The target is a bacterial lipocalin-like domain-containing protein. Its binding site combines β-strands, which carry many hydrophobic side chains and a few polar ones, with loops rich in glycine. The binder is a nanobody with three variable loops, CDR1, CDR2 and CDR3.

Target sequence: MKWILALMAVSALTASAADISGNWKATAEGPNGAMERTFVFKVEGNKVTGESNSSMMGKSTISDGKVEGDTVTFTLNGKFGDQEVKLNYKGKINGNEIKFSSEMAGGGGGGAPIEWTAKKQ

Starting nanobody: QVQLVESGGGLVQPGGSLRLSCAASGFTVIDYDMYWVRQAPGKGPEWLSHMSPGTGTTKYTDSVKGRFTISRDNAKNTLYLQMNSLKPDDTAVYYCVANKYFRPELPYWGQGTQVTVSS

In silico complex, binder last:
């Protein structure tokens, strides 16, 4: 009686996470003019790391970044002048465009989230 | 409509003094974090001084401590920067900036005023 070895290939289900790695330029409308911010993302699995720059705030760093399907979320850690700030970003990915909303972390600030349009460079 | 209008820039010799003004409208300067920021050609912005809302606590970057003084006149709704002992390295466009802490990504800026320190 011969043994039939059925090797069942266990296919790991790869999460369908968009690969947003690379350079992005985001714009938003402010009360007195357009604002710009750049992002450099690196995606490993569903985790997102990287940094952001703006002319006023300089360099900021990403923490708690993740991508799930077409949604990306992260905290941006930066400074405004001499004050440390944390900002929560939530984005909807559509190809080479991400629509972000951002707001002050911790929830106590009030006001509507800021709407950004980001384009892959 | 919110506006910030800087004035008082110009050409000054090394060791000279200037007083910059920032006239604000559409909001009250006592209620905002107020800043002076300068930008020299080819450099990023340098945050020089901060005045907190209410109490008016002041802070300065090391490069201007003892030479520059931030102040405000609440009745005129105006921010000032007194600049003494000016150096060629102080040459820049100077901006007044207003911000509410909970919206750090939506500050108000003025158009800036040029300061040139040269012989």
């Amino acid at each position: 009686m011969k043994w039939i070895l059925a090797l069942m290939a266990v296919s790991a289900l790869t999460a369908s996470a968009a690969d947003i790695s690379g350079n992005w330029k985001a714009t938003a409308e402010g009360p007195n003019g357009a604002m710009e911010r750049t992002f450099v993302f690196k995606v490993e699995g569903n985790k997102v790391t990287g940094e952001s720059n703006s002319s006023m705030m300089g360099k900021s760093t990403i923490s708690d970044g993740k991508v799930e399907g077409d949604t990306v979320t992260f905290t941006l850690n930066g400074k405004f002048g001499d004050q440390e700030v944390k900002l929560n970003y939530k984005g909807k990915i559509n190809g080479n465009e991400i629509k972000f909303s951002s707001e002050m972390a911790g929830g106590g600030g009030g006001g509507a989230p800021i709407e950004w349009t980001a384009k892959k460079q | 409509q919110v506006q910030l209008v800087e004035s008082g820039g110009g050409l000054v010799q090394p060791g000279g003094s200037l007083r910059l003004s920032c006239a604000a409208s559409g909001f009250t300067v006592i209620d905002y974090d107020m800043y002076w920021v300068r930008q020299a050609p080819g450099k990023g912005p340098e945050w020089l001084s901060h005045m907190s809302p209410g109490t008016g606590t002041t802070k300065y970057t090391d490069s201007v401590k003892g030479r520059f003084t931030i102040s405000r006149d609440n009745a005129k709704n105006t921010l000032y920067l007194q600049m003494n002992s000016l150096k060629p390295d102080d040459t820049a466009v100077y901006y007044c900036v207003a911000n509410k802490y909970f919206r750090p990504e939506l500050p108000y800026w003025g158009q800036g005023t040029q300061v040139t320190v040269s012989s």

Numbering runs sequentially along each chain rather than by an antibody scheme. All structures and binding changes here are computational predictions, not experimental observations.

Each design makes substitutions in the current lead, initially the starting nanobody, and is compared with it. Substituted positions always belong to the binder.

## Design 1: positions 101 and 102

The CDR3 pair p.Tyr101Trp + p.Phe102Tyr is predicted to boost binding. Trp101 meets target Met104, as tyrosine did, while Tyr102 keeps phenylalanine's contact with target Gly110 but not with Gly109. Flat rings suit both methionine and the exposed backbone of glycine, although these contacts do not explain the gain. This design becomes the current lead.

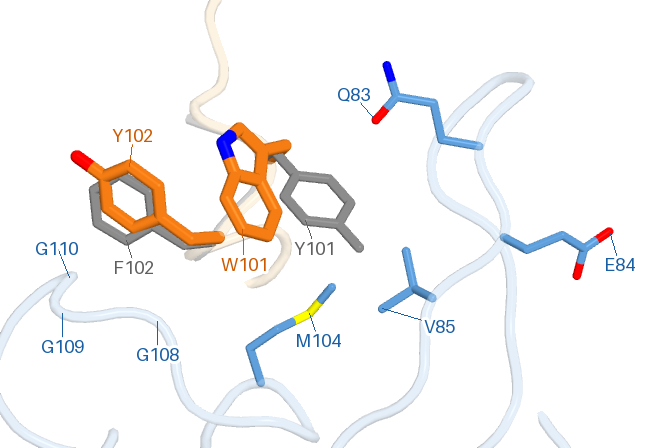
p.Tyr101Trp + p.Phe102Tyr near target Met104, Gly109 and Gly110, with old side chains in gray, new ones in orange and target residues in blue. Here and below, any dashes link polar atoms that lie close in one sampled model; the text follows the consensus of the predictions, so the two can differ.

## Design 2: positions 33 and 99

With p.Asp33Ile + p.Asn99Tyr, predicted binding is greatly reduced. In CDR1, residue 33 only grazes target Gln83 before and after. In CDR3, Tyr99 retains the contact with target Phe80 and adds a hydrogen bond to Gln83, but binder His50 no longer rests against target Asp82. The larger ring may disturb its neighbors, or isoleucine may suit this polar edge poorly.

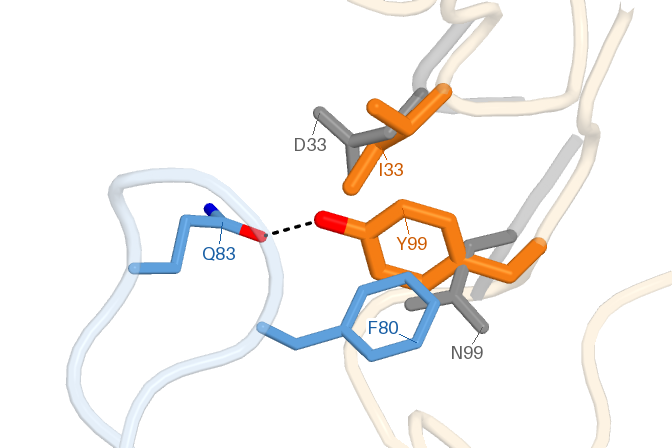
p.Asp33Ile + p.Asn99Tyr beside target Phe80 and Gln83.

## Design 3: positions 103 and 107

The combination p.Arg103Asn + p.Pro107Leu, both in CDR3, ranks far worse. In the current lead, Arg103 brushes target Gly111 and Ala112, and Pro107 lies against target Met56 and Phe80. The variant cannot be placed reliably on the target, so its contacts are unknown. Losing either arginine's reach or proline's rigidity could be responsible.

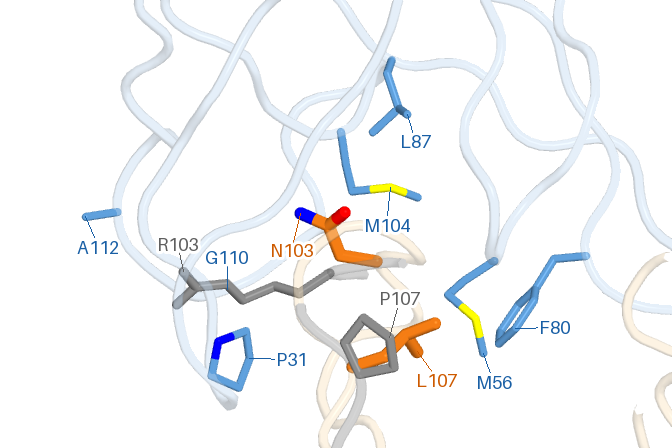
p.Arg103Asn + p.Pro107Leu with target Met56, Phe80, Gly110 and Ala112.

## Design 4: positions 35 and 59

A large predicted loss follows p.Tyr35Leu + p.Lys59Arg. Leu35 in CDR1 still touches target Phe80 but cannot make tyrosine's hydrogen bond to Gln83. Arg59 in CDR2 preserves lysine's salt bridge to target Asp82. Nearby, binder His50 loses Asp82, and framework Trp47 trades Phe80 for Asp82. Either substitution may have unsettled this polar network.

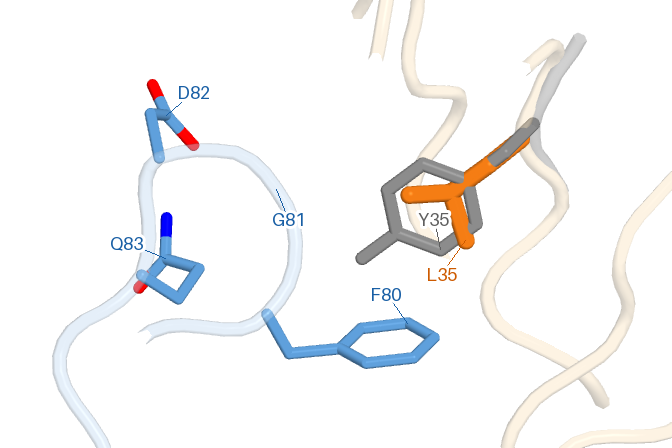
p.Tyr35Leu beside target Phe80, Asp82 and Gln83.

## Design 5: positions 104 and 107

Predicted binding is improved by p.Pro104Ile + p.Pro107Tyr, which replaces two CDR3 prolines. Ile104 keeps target Phe80, Val85 and Met104 while giving up Leu87, and Tyr107 takes over the contacts with Met56 and Phe80. Binder Val97 now reaches Phe80, and Trp47 gains a hydrogen bond to the Met56 backbone. Larger side chains plausibly fill this hydrophobic patch better. Both substitutions are carried forward.

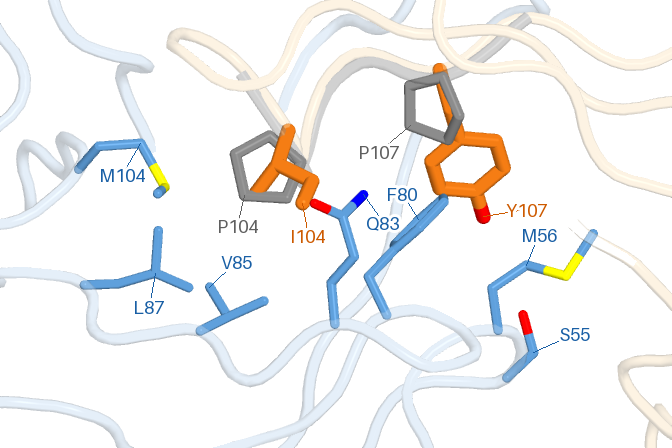
p.Pro104Ile + p.Pro107Tyr among target Met56, Phe80, Val85, Leu87 and Met104.

## Design 6: positions 104 and 107

At the same CDR3 positions, p.Ile104Pro + p.Tyr107Leu is predicted to weaken binding sharply. Proline regains target Leu87 but loses Met104, and Leu107 holds Phe80 without Met56. Despite some new contacts elsewhere, binder His50 lets go of target Asp82, and Lys59 loses its salt bridge there. A change in the hydrophobic center thus seems to spread to the polar rim.

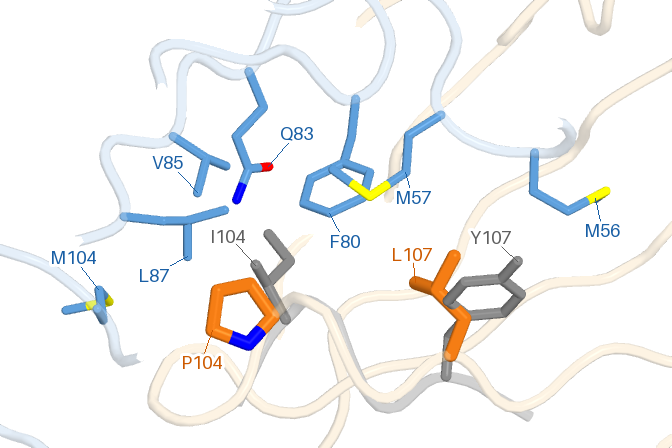
p.Ile104Pro + p.Tyr107Leu among target Met56, Phe80, Leu87 and Met104.

## Design 7: positions 32 and 107

For p.Tyr32Arg + p.Tyr107Leu, the predicted loss is large. Neither tyrosine nor arginine at CDR1 position 32 engages the target consistently. Leu107 touches target Met56 and Phe80, as tyrosine does, but binder Val97 and Asn99 both lose Phe80. The tyrosine ring may help organize the packing around Phe80, though Arg32 could also act indirectly.

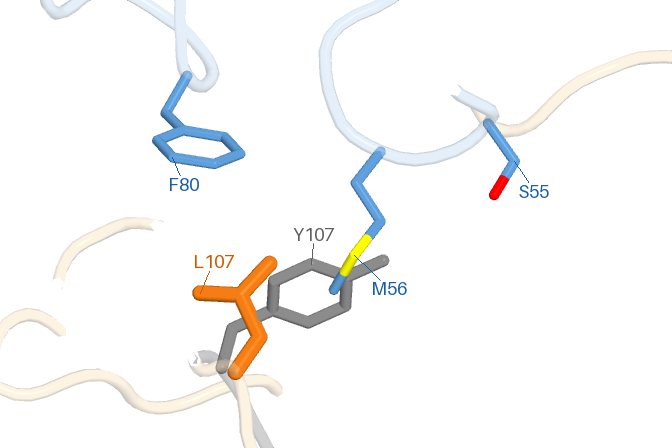
p.Tyr107Leu beside target Ser55, Met56 and Phe80.

## Design 8: positions 99 and 102

Within CDR3, p.Asn99Ala + p.Tyr102Phe is predicted to diminish binding. Ala99 still contacts target Phe80, and Phe102 adds Gly111 to the existing Gly110 contact. Binder Trp101 picks up target Val85, but Val97 loses Phe80. Both substitutions remove polar groups, yet neither breaks a hydrogen bond to the target, so looser packing around Phe80 is one possible cause.

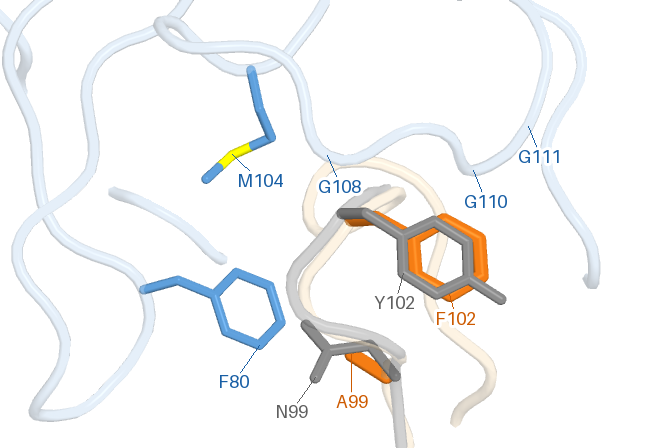
p.Asn99Ala + p.Tyr102Phe with target Phe80, Gly110 and Gly111.

## Design 9: positions 33 and 107

The pair p.Asp33Asn + p.Tyr107Leu ranks worse. Asn33, like aspartate, only skims target Gln83. Leu107 retains target Met56 and Phe80, but binder Tyr35, Val97 and Asn99 all lose Phe80, while new contacts appear with target Ser55 and Tyr89. Leu107 has now accompanied predicted losses with several different partners, which suggests a poor fit without isolating its effect.

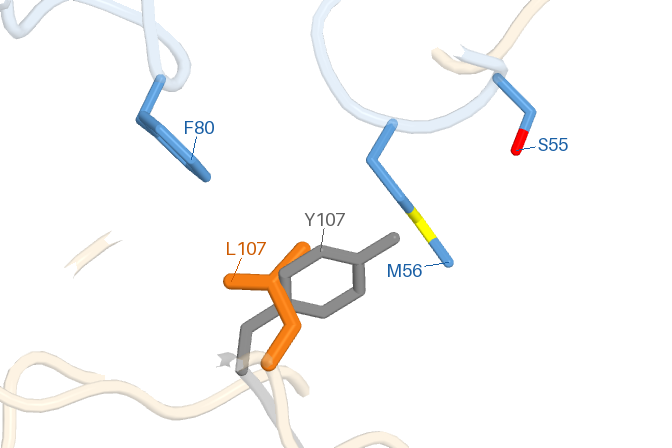
p.Tyr107Leu next to target Met56 and Phe80.

## Design 10: positions 105 and 107

Predicted binding is severely reduced with p.Glu105Ile + p.Tyr107Phe, both in CDR3. In the current lead, Glu105 forms a salt bridge with target Arg37, hydrogen-bonds to Tyr89 and Ser102, and lies against Leu87 and Ile114. Tyr107 covers target Met56 and Phe80. The variant has no dependable binding arrangement. Isoleucine can make none of glutamate's polar bonds, so it is a likelier cause than the missing hydroxyl at 107.

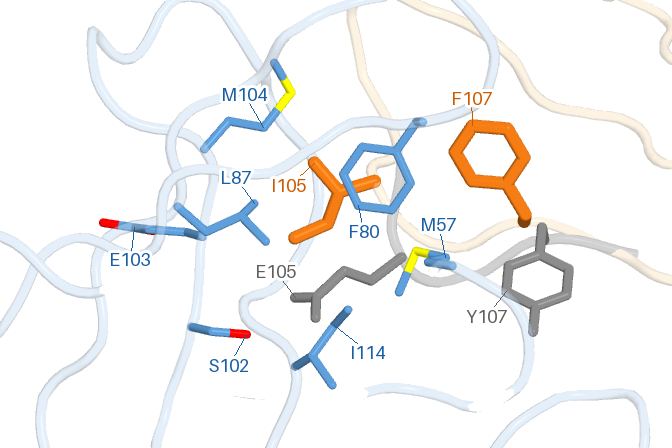
p.Glu105Ile + p.Tyr107Phe with target Phe80, Leu87, Ser102 and Ile114.

## Design 11: positions 55 and 106

The substitutions p.Thr55Ser + p.Leu106Tyr are predicted to strengthen binding. CDR2 residue 55 makes no lasting target contact in either form. In CDR3, Tyr106 keeps leucine's contacts with target Pro31 and Ile114 and exchanges Met35 for Gly30. Binder Arg103 shifts from target Gly111 to Ala112 and hydrogen-bonds to the Pro113 backbone. Aromatic rings sit well against proline and glycine, making Tyr106 the probable contributor. Both substitutions enter the current lead.

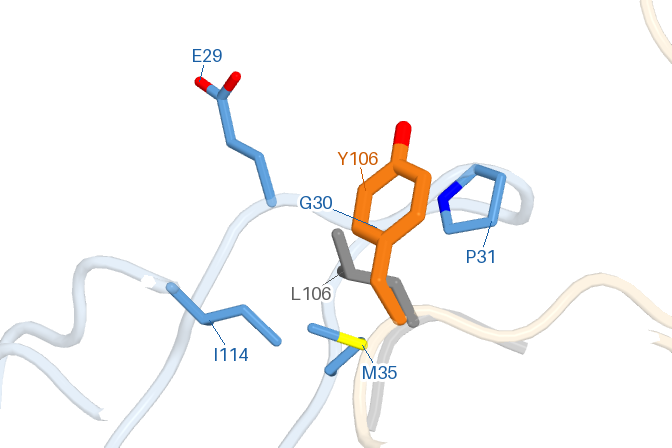
p.Leu106Tyr with target Gly30, Pro31, Met35 and Ile114.

## Design 12: positions 100 and 101

Predicted binding is essentially unchanged by p.Lys100Glu + p.Trp101Tyr in CDR3. Residue 100 has no regular target partner with either charge. Trp101 now only grazes target Met104, whereas Tyr101 rests against both Met104 and Gln83. Binder Tyr102 loses target Gly111, so the small changes may offset each other. The current lead stays.

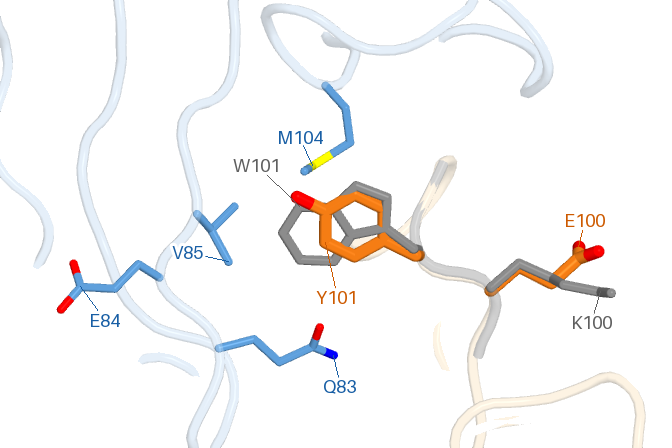
p.Lys100Glu + p.Trp101Tyr near target Gln83 and Met104.

## Design 13: positions 30 and 100

With p.Ile30Ser + p.Lys100Glu, the design ranks about the same. Neither CDR1 position 30 nor CDR3 position 100 holds a target contact before or after. Their distance from the interface probably explains why changes in polarity and charge are tolerated. Neither substitution is kept.

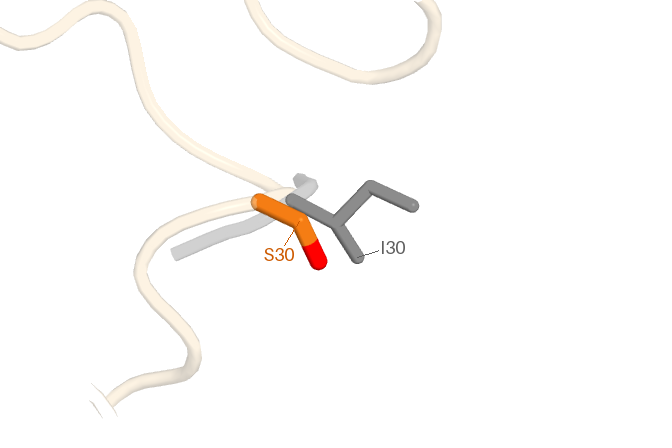
p.Ile30Ser, with no target residue close enough to be drawn.

## Design 14: positions 31 and 101

The pair p.Asp31Glu + p.Trp101Tyr is predicted to diminish binding greatly. CDR1 residue 31 has no stable target contact in either form. Tyr101 again meets target Gln83 and Met104, and the contact with Gly111 passes from binder Tyr102 to Arg103. Since design 12 tolerates Tyr101, suspicion falls on Glu31, but the contacts do not explain the loss.

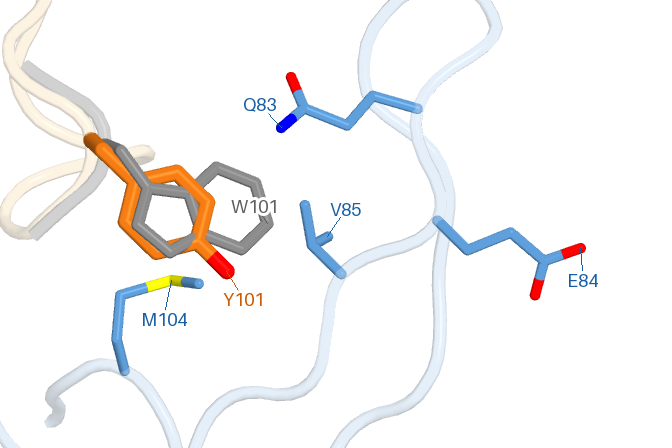
p.Trp101Tyr beside target Gln83, Val85 and Met104.

## Design 15: positions 35 and 105

Combining p.Tyr35Val + p.Glu105Trp gives a large predicted loss. The modelled complex is too uncertain to assign contacts. Valine cannot reproduce the hydrogen bond from Tyr35 to target Gln83, and bulky, neutral tryptophan cannot replace Glu105 among target Arg37, Tyr89 and Ser102. Either change could be enough.

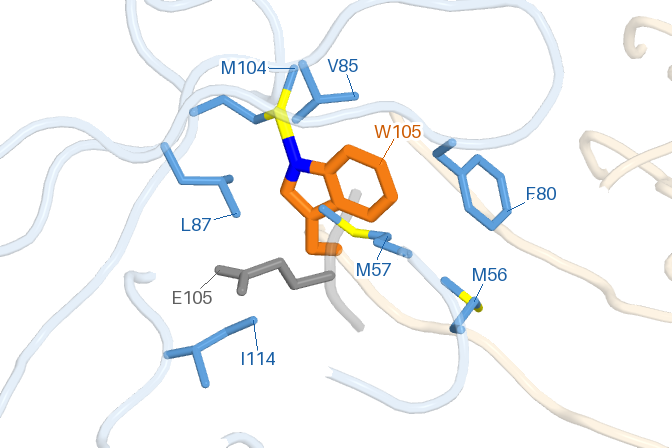
p.Glu105Trp among target Phe80, Leu87, Met104 and Ile114.

## Design 16: positions 35 and 101

Predicted binding is reduced with p.Tyr35His + p.Trp101Val. His35 keeps target Phe80 but lacks tyrosine's hydrogen bond to Gln83, which gains binder Asp33 as a partner. Val101 brushes target Gly110 instead of Met104, which binder Tyr102 now touches. Framework residues Pro45 and Trp47 both lose target Met56, suggesting that the smaller side chains let the nanobody shift.

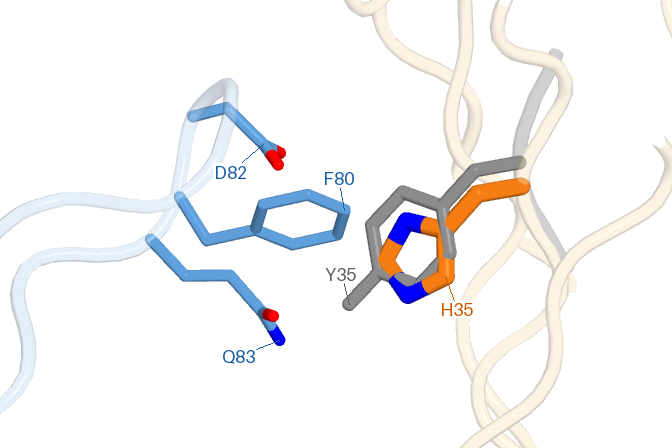
p.Tyr35His beside target Phe80, Asp82 and Gln83.

## Design 17: positions 102 and 106

The CDR3 variant p.Tyr102Phe + p.Tyr106Gln ranks much worse. Phe102 keeps target Gly110 but loses Gly111. Gln106 retains Pro31 and Ile114, exchanges Gly30 for Met35 and hydrogen-bonds to the target's Glu29 backbone. Binder Arg103 loses its Ala112 contact and its bond to Pro113. A new hydrogen bond apparently cannot offset the missing ring and the other changes.

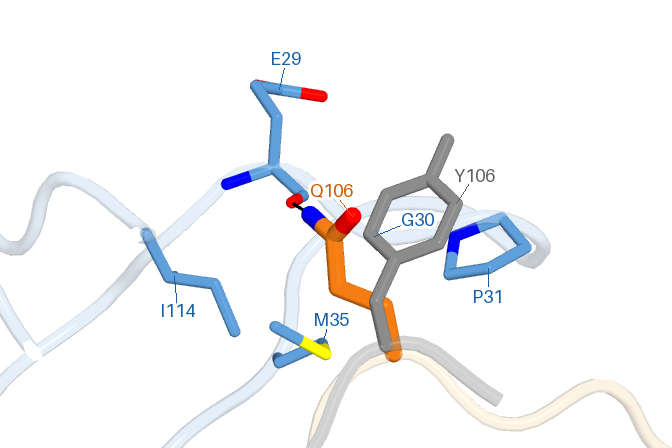
p.Tyr106Gln with target Glu29, Gly30, Pro31, Met35 and Ile114.

## Design 18: positions 101 and 107

Also in CDR3, p.Trp101His + p.Tyr107Ile is predicted to weaken binding. His101 trades a marginal contact with target Met104 for a hydrogen bond to Gln83. Ile107 still touches target Met56 and Phe80, yet binder Pro45 loses Met56, Trp47 loses its bond to that backbone, and His50 loses its packing against Gln83. Like leucine, isoleucine may support the surrounding contacts less well than tyrosine.

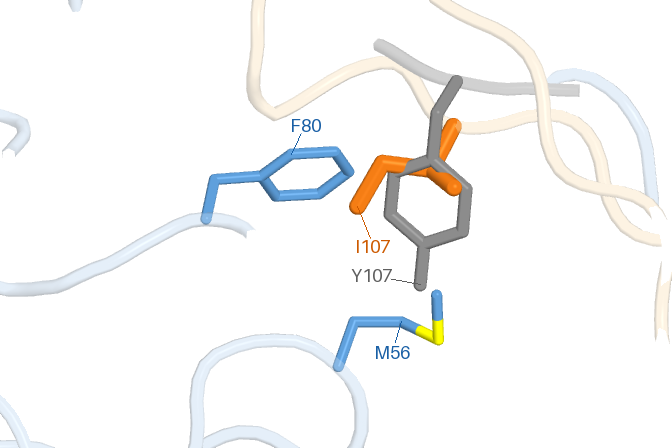
p.Tyr107Ile beside target Met56 and Phe80.

## Design 19: positions 101 and 106

With p.Trp101Tyr + p.Tyr106Asn, the predicted loss is substantial. Tyr101 sits more firmly against target Met104 than tryptophan does, while Asn106 keeps Pro31 and Ile114 but loses Gly30. Binder Arg103 again gives up its Ala112 contact and Pro113 bond, and Lys59 loses its packing against target Asp82. The resemblance to design 17 points to the missing ring at 106.

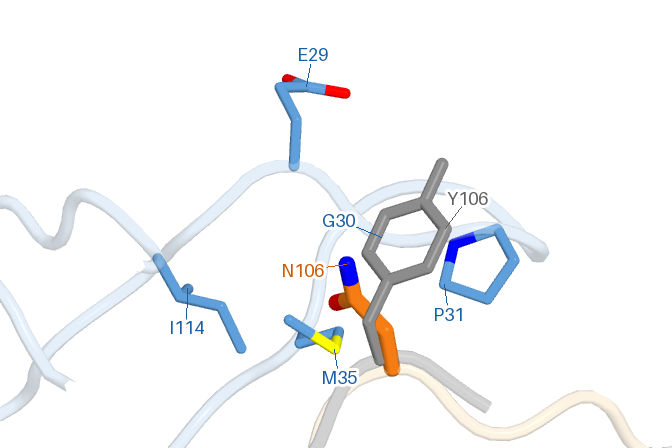
p.Tyr106Asn with target Gly30, Pro31 and Ile114.

## The resulting nanobody

Design 11 is the best overall. It carries p.Thr55Ser + p.Tyr101Trp + p.Phe102Tyr + p.Pro104Ile + p.Leu106Tyr + p.Pro107Tyr, ranks far better than the starting nanobody and has a confidently predicted interface.

Final sequence: QVQLVESGGGLVQPGGSLRLSCAASGFTVIDYDMYWVRQAPGKGPEWLSHMSPGSGTTKYTDSVKGRFTISRDNAKNTLYLQMNSLKPDDTAVYYCVANKWYRIEYYYWGQGTQVTVSS

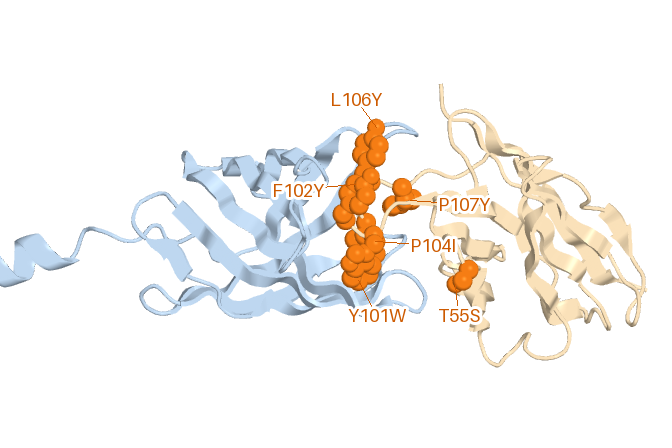
The final complex, with the target in pale blue, the binder in pale orange and side chains that differ from the start as orange spheres.

## What the target wants

Because substitutions come in pairs, preferences at single positions remain inferences. The predictions favor a CDR3 that combines substantial hydrophobic side chains with an acidic anchor. Ile104 covers target Phe80, Val85 and Met104, and Tyr107 spans Met56 and Phe80. Glu105 complements target Arg37, Tyr89 and Ser102. Tyr106 lies over target Gly30, Pro31 and Ile114, while Tyr102 and Arg103 follow the target from Gly110 to Pro113.

Around this center, the predictions favor keeping binder Tyr35 for target Phe80 and Gln83, Val97 and Asn99 for Phe80, His50 and Lys59 for Asp82, and Trp47 for Met56. Position 101 can take tryptophan or tyrosine, and positions 30 and 100 appear tolerant.

The predictions argue against hydrophobic replacements for Glu105, amides at 106, leucine or isoleucine at 107, and smaller residues at 35. They also discourage assuming that positions outside the interface, such as 31, are free to change, or accepting a new hydrogen bond at the cost of the surrounding packing.